Q: What is the target, and where is the site?

A: It is YxiS from Bacillales, possibly just one domain of the protein. The site is a mostly helical stretch near the C-terminus, where acidic side chains surround hydrophobic ones.

Q: The target sequence is: MEYESREDFIIKKYQQDEETMVRVFVQWCVNHKIDPLALYTAAYPSQAENQLLKTAMEETEAFEYDIGGDVLLEVLQSFGNDDLAFEVANAMEKLPREE
The starting binder, a 115-residue nanobody, is: QVQLVESGGGLVQAGGSLRLSCAASGFTSDITLVAWYRQAPGKEREWVAAILVLTGSTKYADSVKGRFTISRDNAKNTVYLQMNSLKPEDTAVYYCYVQQSRQYWGQGTQVTVSA

Predicted structure:
């Protein structure tokens, strides 16, 4: 019995949970062969190591299912991670263009 | 049909000011980020400034910090780049860029800064 799409459920979960948000970010990076630590460090150069980030990087493998860049940007903004959102957006611009 | 239309470019003396506009239309879903890029002859396109649509936060390339200001008029779906204290090295074609589900580019507007 399906009441809502898997994508809708995942989006709602990500908006409510910092750990899930970090995992969405890391998953997007891994799917595009981008180093999540490089983006995180560029966004937050004076912060100590983030254990949620380290754990997500250790546990994450590439998925066939795409996480949309627009979804990631909305999630990051919703949690006030604007500096990381700018780094993600810059990285998105450098990806191969879709046609 | 999605359109990005830049305007406000032109010829200006060093130290002068220009205001660029980017009017966005035809989008059926929410825009997440708007940015300005520029490309000088013989150089790669480079990022200049960006604004996050949901939060309103802005960010600038180091080469333009303190001189350029990006802003957005939500009611008109228009983004501006105010360029002050212009230098000859700011000479370039300036492009409006929109991030949504896809990436959209305007056609560009020429800015020429004479010594």
């Amino acid at each position: 019995m399906e009441y809502e799409s898997r994508e809708d459920f995942i989006i709602k979960k990500y908006q409510q949970d910092e750990e899930t948000m970090v995992r969405v970010f890391v998953q997007w990076c891994v799917n595009h062969k981008i180093d999540p630590l490089a983006l995180y460090t560029a966004a937050y150069p004076s912060q100590a190591e983030n254990q949620l980030l380290k754990t997500a990087m250790e546990e994450t493998e590439a998925f066939e299912y795409d996480i949309g860049g627009d979804v990631l940007l909305e999630v990051l903004q919703s949690f006030g991670n604007d500096d990381l959102a700018f780094e993600v957006a810059n990285a998105m611009e450098k990806l191969p263009r879709e046609e | 049909q999605v359109q990005l239309v830049e305007s406000g470019g032109g010829l200006v003396q060093a130290g002068g000011s220009l205001r660029l506009s980017c009017a966005a239309s035809g989008f059926t879903s929410d825009i997440t980020l708007v940015a300005w890029y520029r490309q000088a002859p013989g150089k790669e396109r480079e990022w200049v400034a960006a604004i996050l649509v949901l939060t309103g936060s802005t960010k600038y390339a180091d080469s333009v910090k303190g001189r350029f200001t990006i802003s957005r008029d939500n009611a008109k779906n228009t983004v501006y780049l105010q360029m002050n204290s212009l230098k000859p090295e700011d000479t370039a074609v300036y492009y409006c860029y929109v991030q949504q589900s896809r990436q959209y580019w305007g056609q560009g507007t020429q800015v020429t800064v004479s010594a």
How should I read the results?

A: All structures and outcomes here are computed, with effects judged at the predicted interface rather than measured. Numbering is sequential along each chain, not an antibody scheme. Each round mutates the parent, the best nanobody so far.

Q: The first round is Lys59Gln in CDR2. The lysine lies against the target's Phe86 and forms a salt bridge with its Glu87. What happens?

A: The mutation is predicted to impair binding severely, and no reliable pose emerges. Glutamine is shorter and neutral, so losing the charge pair is a likely cause. Lys59 stays.

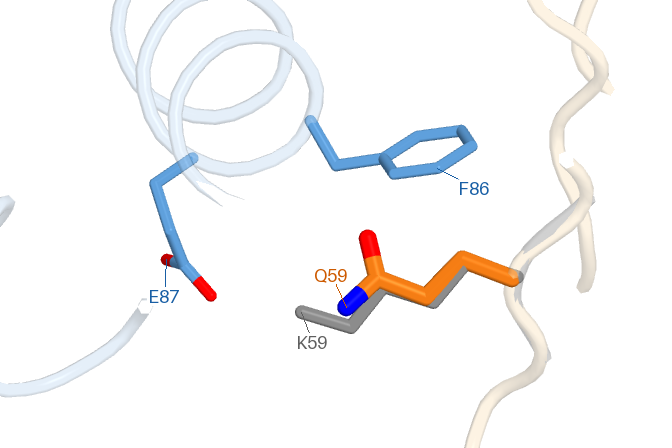
Lys59Gln overlaid on the parent's pose near Phe86 and Glu87, with the old side chain gray, the new one orange and target residues blue. Dashes in these pictures mark polar contacts in a single prediction; some don't hold up in repeat predictions, and the text doesn't count them.

Q: What about Gln100Ser in CDR3, where the glutamine only grazes the target's Asp70?

A: It outperforms the parent in silico and is carried forward. Serine also just brushes Asp70, so the contacts do not explain the gain.

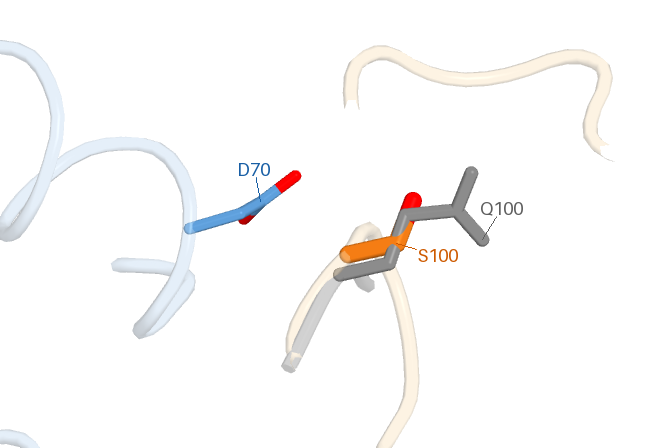
Gln100Ser beside the target's Asp70.

Q: Tyr97 in CDR3 rests against the target's Glu93. How does Tyr97Leu fare?

A: It is a much poorer predicted binder and is dropped. Leucine keeps no steady target contact, and the binder's Gln103 loses its hydrogen bond to the target's Met92 backbone. Framework residues compensate little: Arg45 pairs with the target's Glu93 but nears its like-charged Arg97, which the binder's Trp105 now touches. Leucine probably lacks the ring's reach and flat surface.

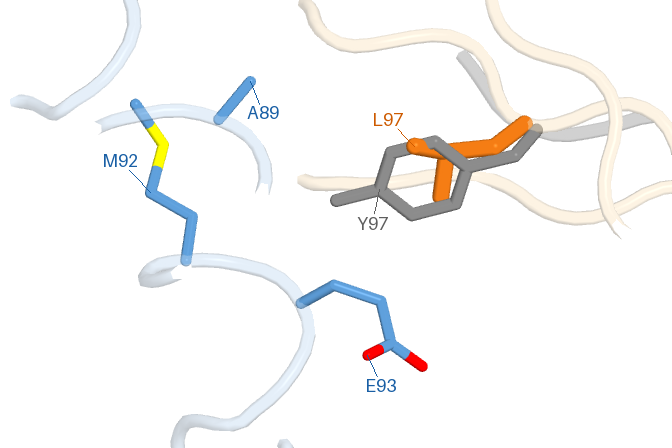
Tyr97Leu with target residues Ala89, Met92 and Glu93.

Q: Leu52 in CDR2 nestles among the target's Gln77, Asp82, Ala85 and Phe86. What does Leu52Tyr do?

A: It is predicted to destabilize the complex greatly, leaving no dependable pose. A long, rigid tyrosine probably cannot fit this enclosed space, and the leucine is retained.

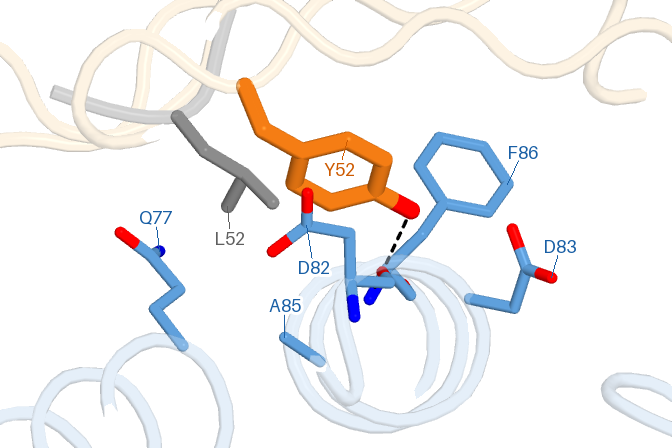
Leu52Tyr among target residues Gln77, Asp82, Ala85 and Phe86.

Q: Next is Ser57Thr+Tyr97Phe. Ser57 in CDR2 hydrogen-bonds to the target's Asp82 and touches its Phe86, while Tyr97 meets its Glu93. What is the result?

A: The pair underperforms badly in silico, cannot be placed with confidence and is discarded. Threonine's extra methyl might crowd the site, or the tyrosine hydroxyl might be missed. This round cannot separate the two.

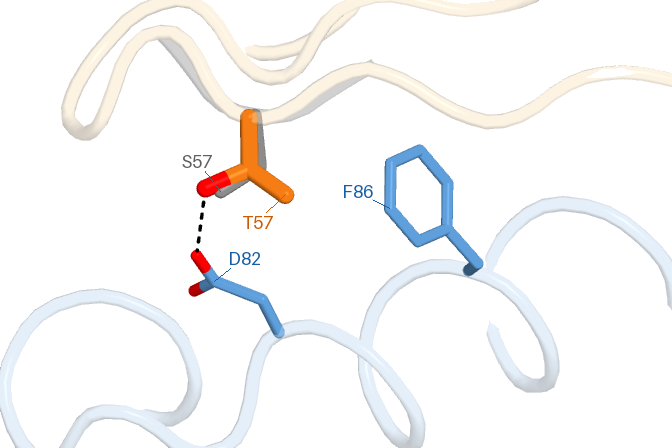
Ser57Thr near the target's Asp82 and Phe86.

Q: And Leu33Ile+Gln99Asn? Leu33 in CDR1 touches the target's Ala89. Gln99 in CDR3 contacts the target's Leu73, Ala89 and Met92, and hydrogen-bonds to the Ala89 backbone.

A: Expect a far weaker binder, so the parent stands. Isoleucine only skims the target's Leu73, Phe86 and Ala89, and asparagine keeps just Leu73. The binder's Thr32 and Tyr97 lose the target's Glu74 and Glu93, respectively, although its Arg45 pairs with Glu93. Both replacements may cover the hydrophobic patch less well, but neither is tested alone.

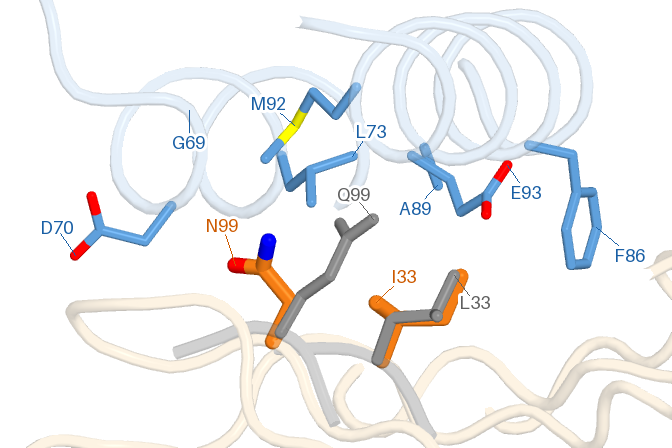
Leu33Ile+Gln99Asn facing target residues including Leu73, Phe86, Ala89 and Met92.

Q: What about Thr32Arg+Ser101Arg? Thr32 in CDR1 lies against the target's Asp70, Leu73 and Glu74, with a backbone hydrogen bond to its Gln77. Ser101 in CDR3 hardly reaches that Asp70.

A: Together they are predicted to improve binding, and both join the parent. Arg32 keeps the threonine's contacts and adds a salt bridge to the target's Glu74, while Arg101 settles against Asp70. The binder's Ser100 gains a backbone-to-backbone hydrogen bond with Asp70. Its Leu54 now touches Glu74, and its Asp30 no longer sits near that like charge. Positive charge plausibly suits this acidic edge, though each arginine's share is unknown.

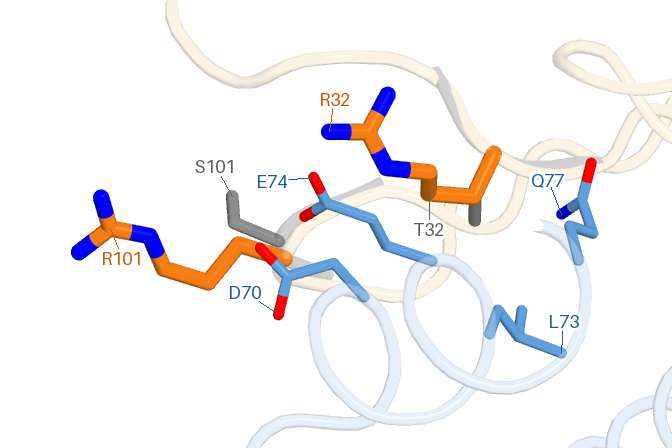
Thr32Arg+Ser101Arg with target residues Asp70, Leu73, Glu74 and Gln77.

Q: In this parent, Gln99 lies across the target's Leu73 and Met92. How does Gln99Gly compare?

A: It underperforms in silico and is not kept. Glycine scarcely touches either residue, although the binder's Gln103 gains a hydrogen bond to the target's Leu95 backbone. Glutamine's methylene groups probably provide useful hydrophobic cover.

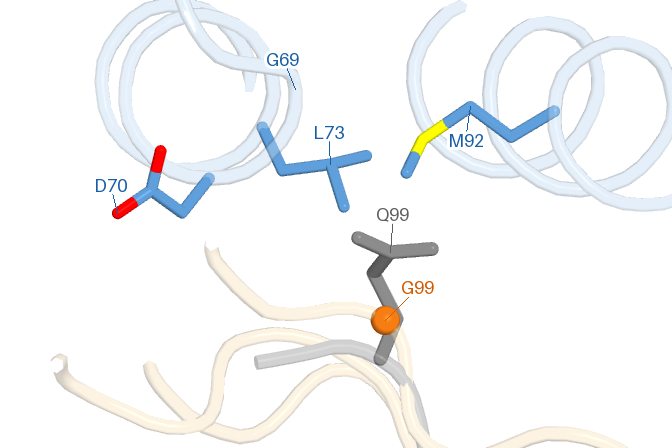
Gln99Gly near the target's Gly69, Asp70, Leu73 and Met92.

Q: Ala50 in CDR2 abuts the target's Phe86, and Gln99 still meets its Leu73 and Met92. What comes of Ala50Leu+Gln99Asn?

A: This is a much poorer predicted binder, with no trustworthy pose, and it is set aside. Leucine may crowd Phe86, but the shorter asparagine could contribute too.

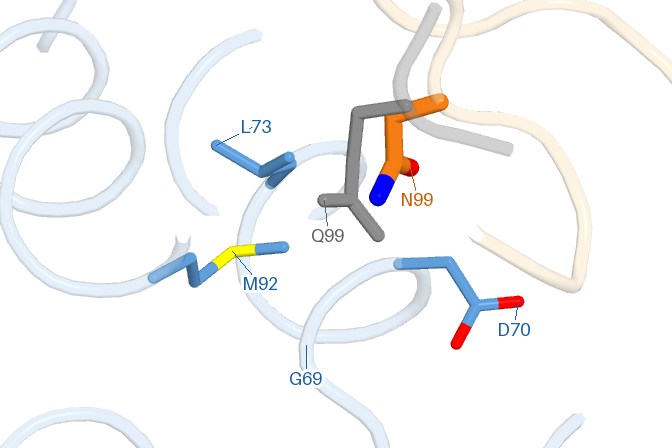
Gln99Asn near the target's Gly69, Asp70, Leu73 and Met92.

Q: What does Lys59Trp do to the lysine's position against the target's Phe86 and Glu87?

A: It is predicted to destabilize the complex sharply, and the pose becomes uncertain. Tryptophan offers an aromatic surface but, like glutamine, no charge for Glu87, which may explain both results. The lysine remains.

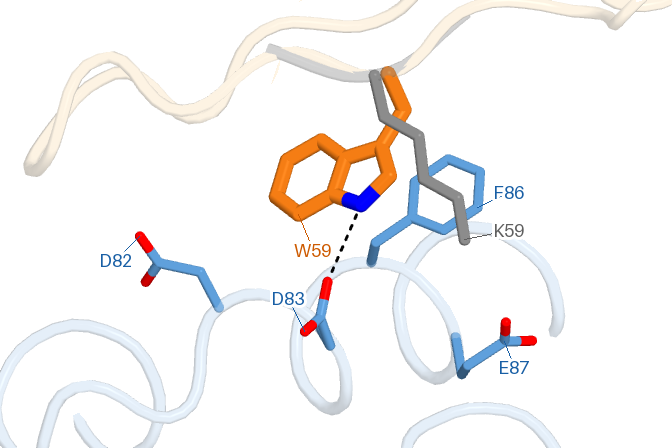
Lys59Trp near target residues Asp82, Asp83, Phe86 and Glu87.

Q: Leu33 touches the target's Ala89. What about Leu33Tyr?

A: This variant is expected to be a stronger binder and becomes the parent. Tyrosine keeps Ala89 and also reaches the target's Phe86, so its ring probably covers more of the hydrophobic patch.

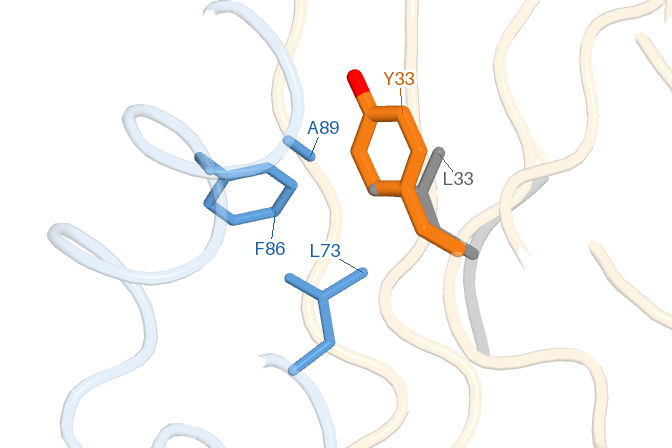
Leu33Tyr with the target's Leu73, Phe86 and Ala89.

Q: Ser100 shares a backbone hydrogen bond with the target's Asp70. How does Ser100Arg do?

A: It is predicted to impair binding, so serine stays. Arginine loses that bond and only grazes the target's Gly69 and Asp70. The binder's Arg32 slips off Asp70 and Leu73, and its Thr55 loses a backbone hydrogen bond to the target's Gln77. Its Gln103 bonds to the target's Glu93 backbone, but its Arg45 approaches the target's like-charged Arg97. With serine also preferred to glutamine, this position seems to suit a small side chain.

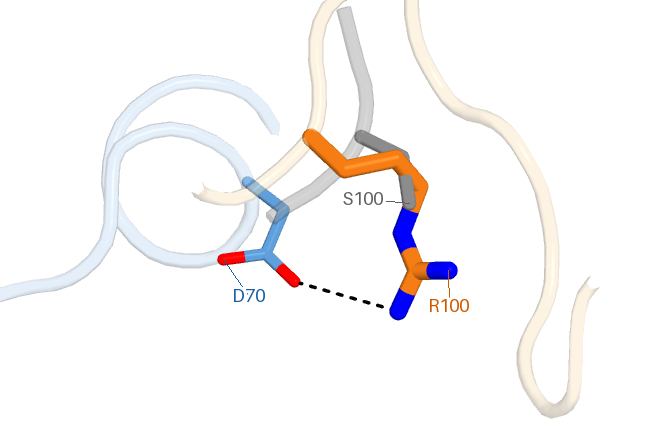
Ser100Arg beside the target's Asp70.

Q: Consider Ser57Asp+Tyr97Arg. Ser57 hydrogen-bonds to the target's Asp82 and contacts its Phe86, and Tyr97 leans on its Glu93. What is predicted?

A: A far weaker binder is expected, with no settled pose, and neither mutation is kept. Aspartate would face the negative Asp82, and arginine gives up the aromatic ring. Either could be responsible.

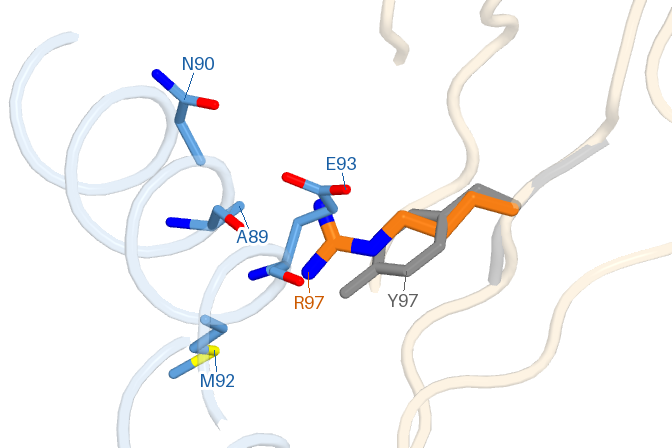
Tyr97Arg overlaid on the parent's pose near the target's Ala89, Asn90, Met92 and Glu93.

Q: And Lys59Ala+Ser100Asp? Lys59 meets the target's Phe86 and Glu87, and Ser100 has its backbone bond to the target's Asp70.

A: The pair is predicted to impair binding greatly and is dropped. Alanine still touches Phe86 but forms no salt bridge. Aspartate loses the backbone bond and merely brushes the target's Asp70 and Met92. The binder's Arg32 loses its hydrogen bond to the target's Gln77, and its Gln99 leaves Leu73. Removing a positive charge and adding a negative one may both hurt on this acidic surface.

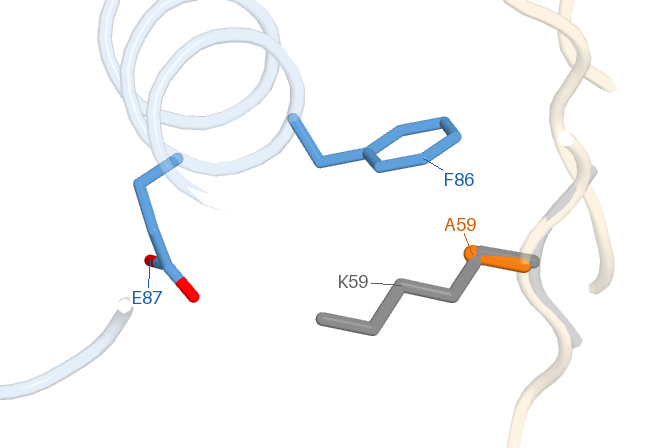
Lys59Ala beside the target's Phe86 and Glu87.

Q: What does Tyr97Phe do alone, given the tyrosine's contact with the target's Glu93?

A: It performs about the same in silico, and the parent keeps tyrosine. Phenylalanine preserves the contact, suggesting that the ring matters more than the hydroxyl. That points to Ser57Thr in the earlier pair, although the parent has since changed.

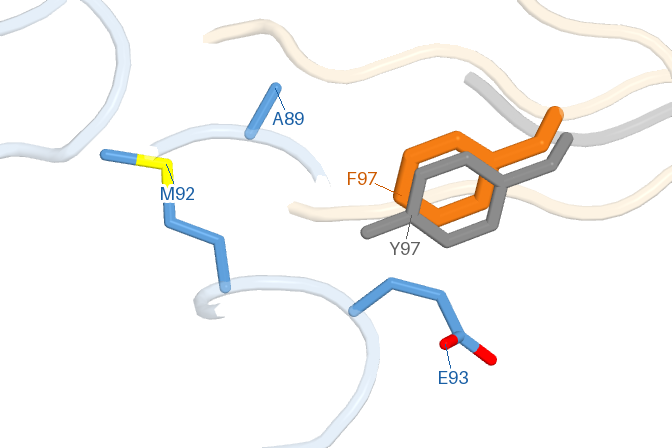
Tyr97Phe with target residues Ala89, Met92 and Glu93.

Q: Val53 in CDR2 makes only glancing contact with the target's Gln77. What about Val53Tyr?

A: Predicted binding is essentially unchanged, so valine stays. Tyr53 makes a backbone hydrogen bond to Gln77, but its ring appears to add no useful packing.

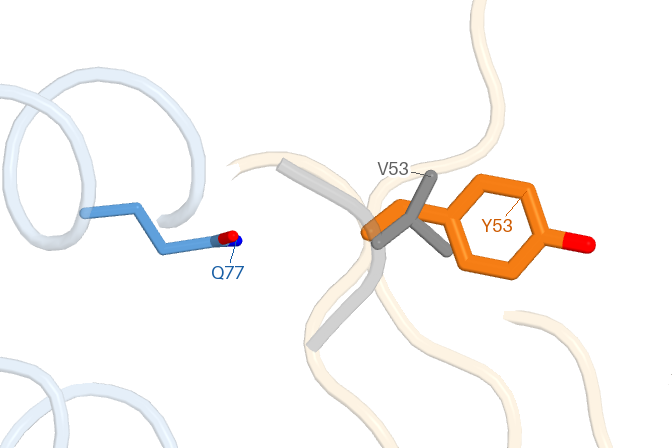
Val53Tyr beside the target's Gln77.

Q: Thr58, also in CDR2, skims the target's Phe86. How does Thr58Lys fare?

A: It is a comparable predicted binder and is not adopted. Lysine likewise only grazes Phe86 and finds no acidic partner, suggesting that extra charge needs the right placement.

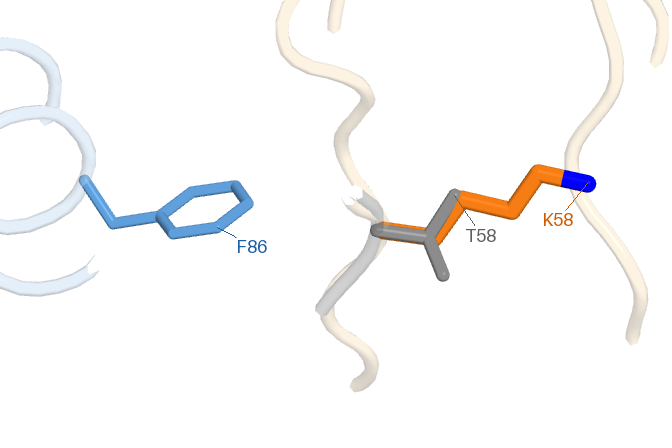
Thr58Lys beside the target's Phe86.

Q: What about Leu52Ile+Arg101Asn? Leu52 fits among the target's Gln77, Asp82, Ala85 and Phe86. Arg101 now touches the target's Gly68 and forms a salt bridge with its Asp70.

A: This variant underperforms by a wide margin in silico and is discarded. Isoleucine loses Ala85, while asparagine loses Gly68 and the salt bridge, hardly touching Asp70. The binder's Leu54 and Thr55 lose their backbone hydrogen bonds to the target's Gln77, and Leu54 leaves its Glu74. Altered branching may shift CDR2, but that cannot be separated from the lost charge.

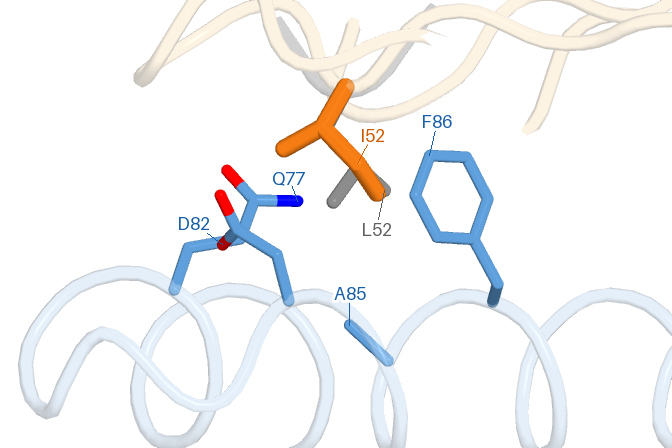
Leu52Ile among target residues Gln77, Asp82, Ala85 and Phe86.

Q: Which design is best overall?

A: The one carrying Thr32Arg+Leu33Tyr+Gln100Ser+Ser101Arg. It is a far better predicted binder than the start, with a confidently modelled interface.
Its sequence is: QVQLVESGGGLVQAGGSLRLSCAASGFTSDIRYVAWYRQAPGKEREWVAAILVLTGSTKYADSVKGRFTISRDNAKNTVYLQMNSLKPEDTAVYYCYVQSRRQYWGQGTQVTVSA

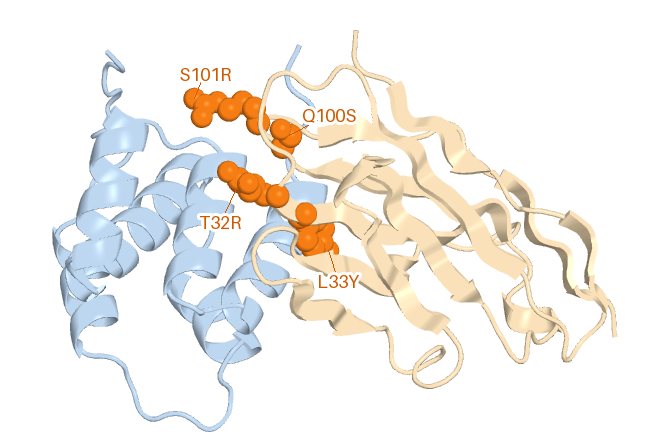
The whole final complex, with the target pale blue, the binder pale orange and side chains that differ from the start as orange spheres.

Q: What does this target want from a binder?

A: The predictions favor close-fitting cover for its hydrophobic patch. On the binder, that means Leu52 against the target's Ala85 and Phe86, Tyr33 over Phe86 and Ala89, and Gln99 across Leu73 and Met92. An aromatic ring at binder position 97 suits the target's Glu93.

Around the patch, they favor positive side chains with acidic partners: the binder's Lys59 with Glu87 and, introduced together, its Arg32 with Glu74 and Arg101 with Asp70. Small serines suit binder positions 57 and 100, near the target's Asp82 and Asp70, and the best design preserves CDR2's backbone hydrogen bonds to the target's Gln77. Binder positions 53 and 58 tolerate the mutations tried.

The predictions disfavor removing the binder's charge at 59, ring at 97 or side chain at 99, and adding bulk at 52 or 100. Enlarging positions 50 or 57, or placing aspartate beside the target's acids, also looks risky, though that evidence comes only from paired mutations.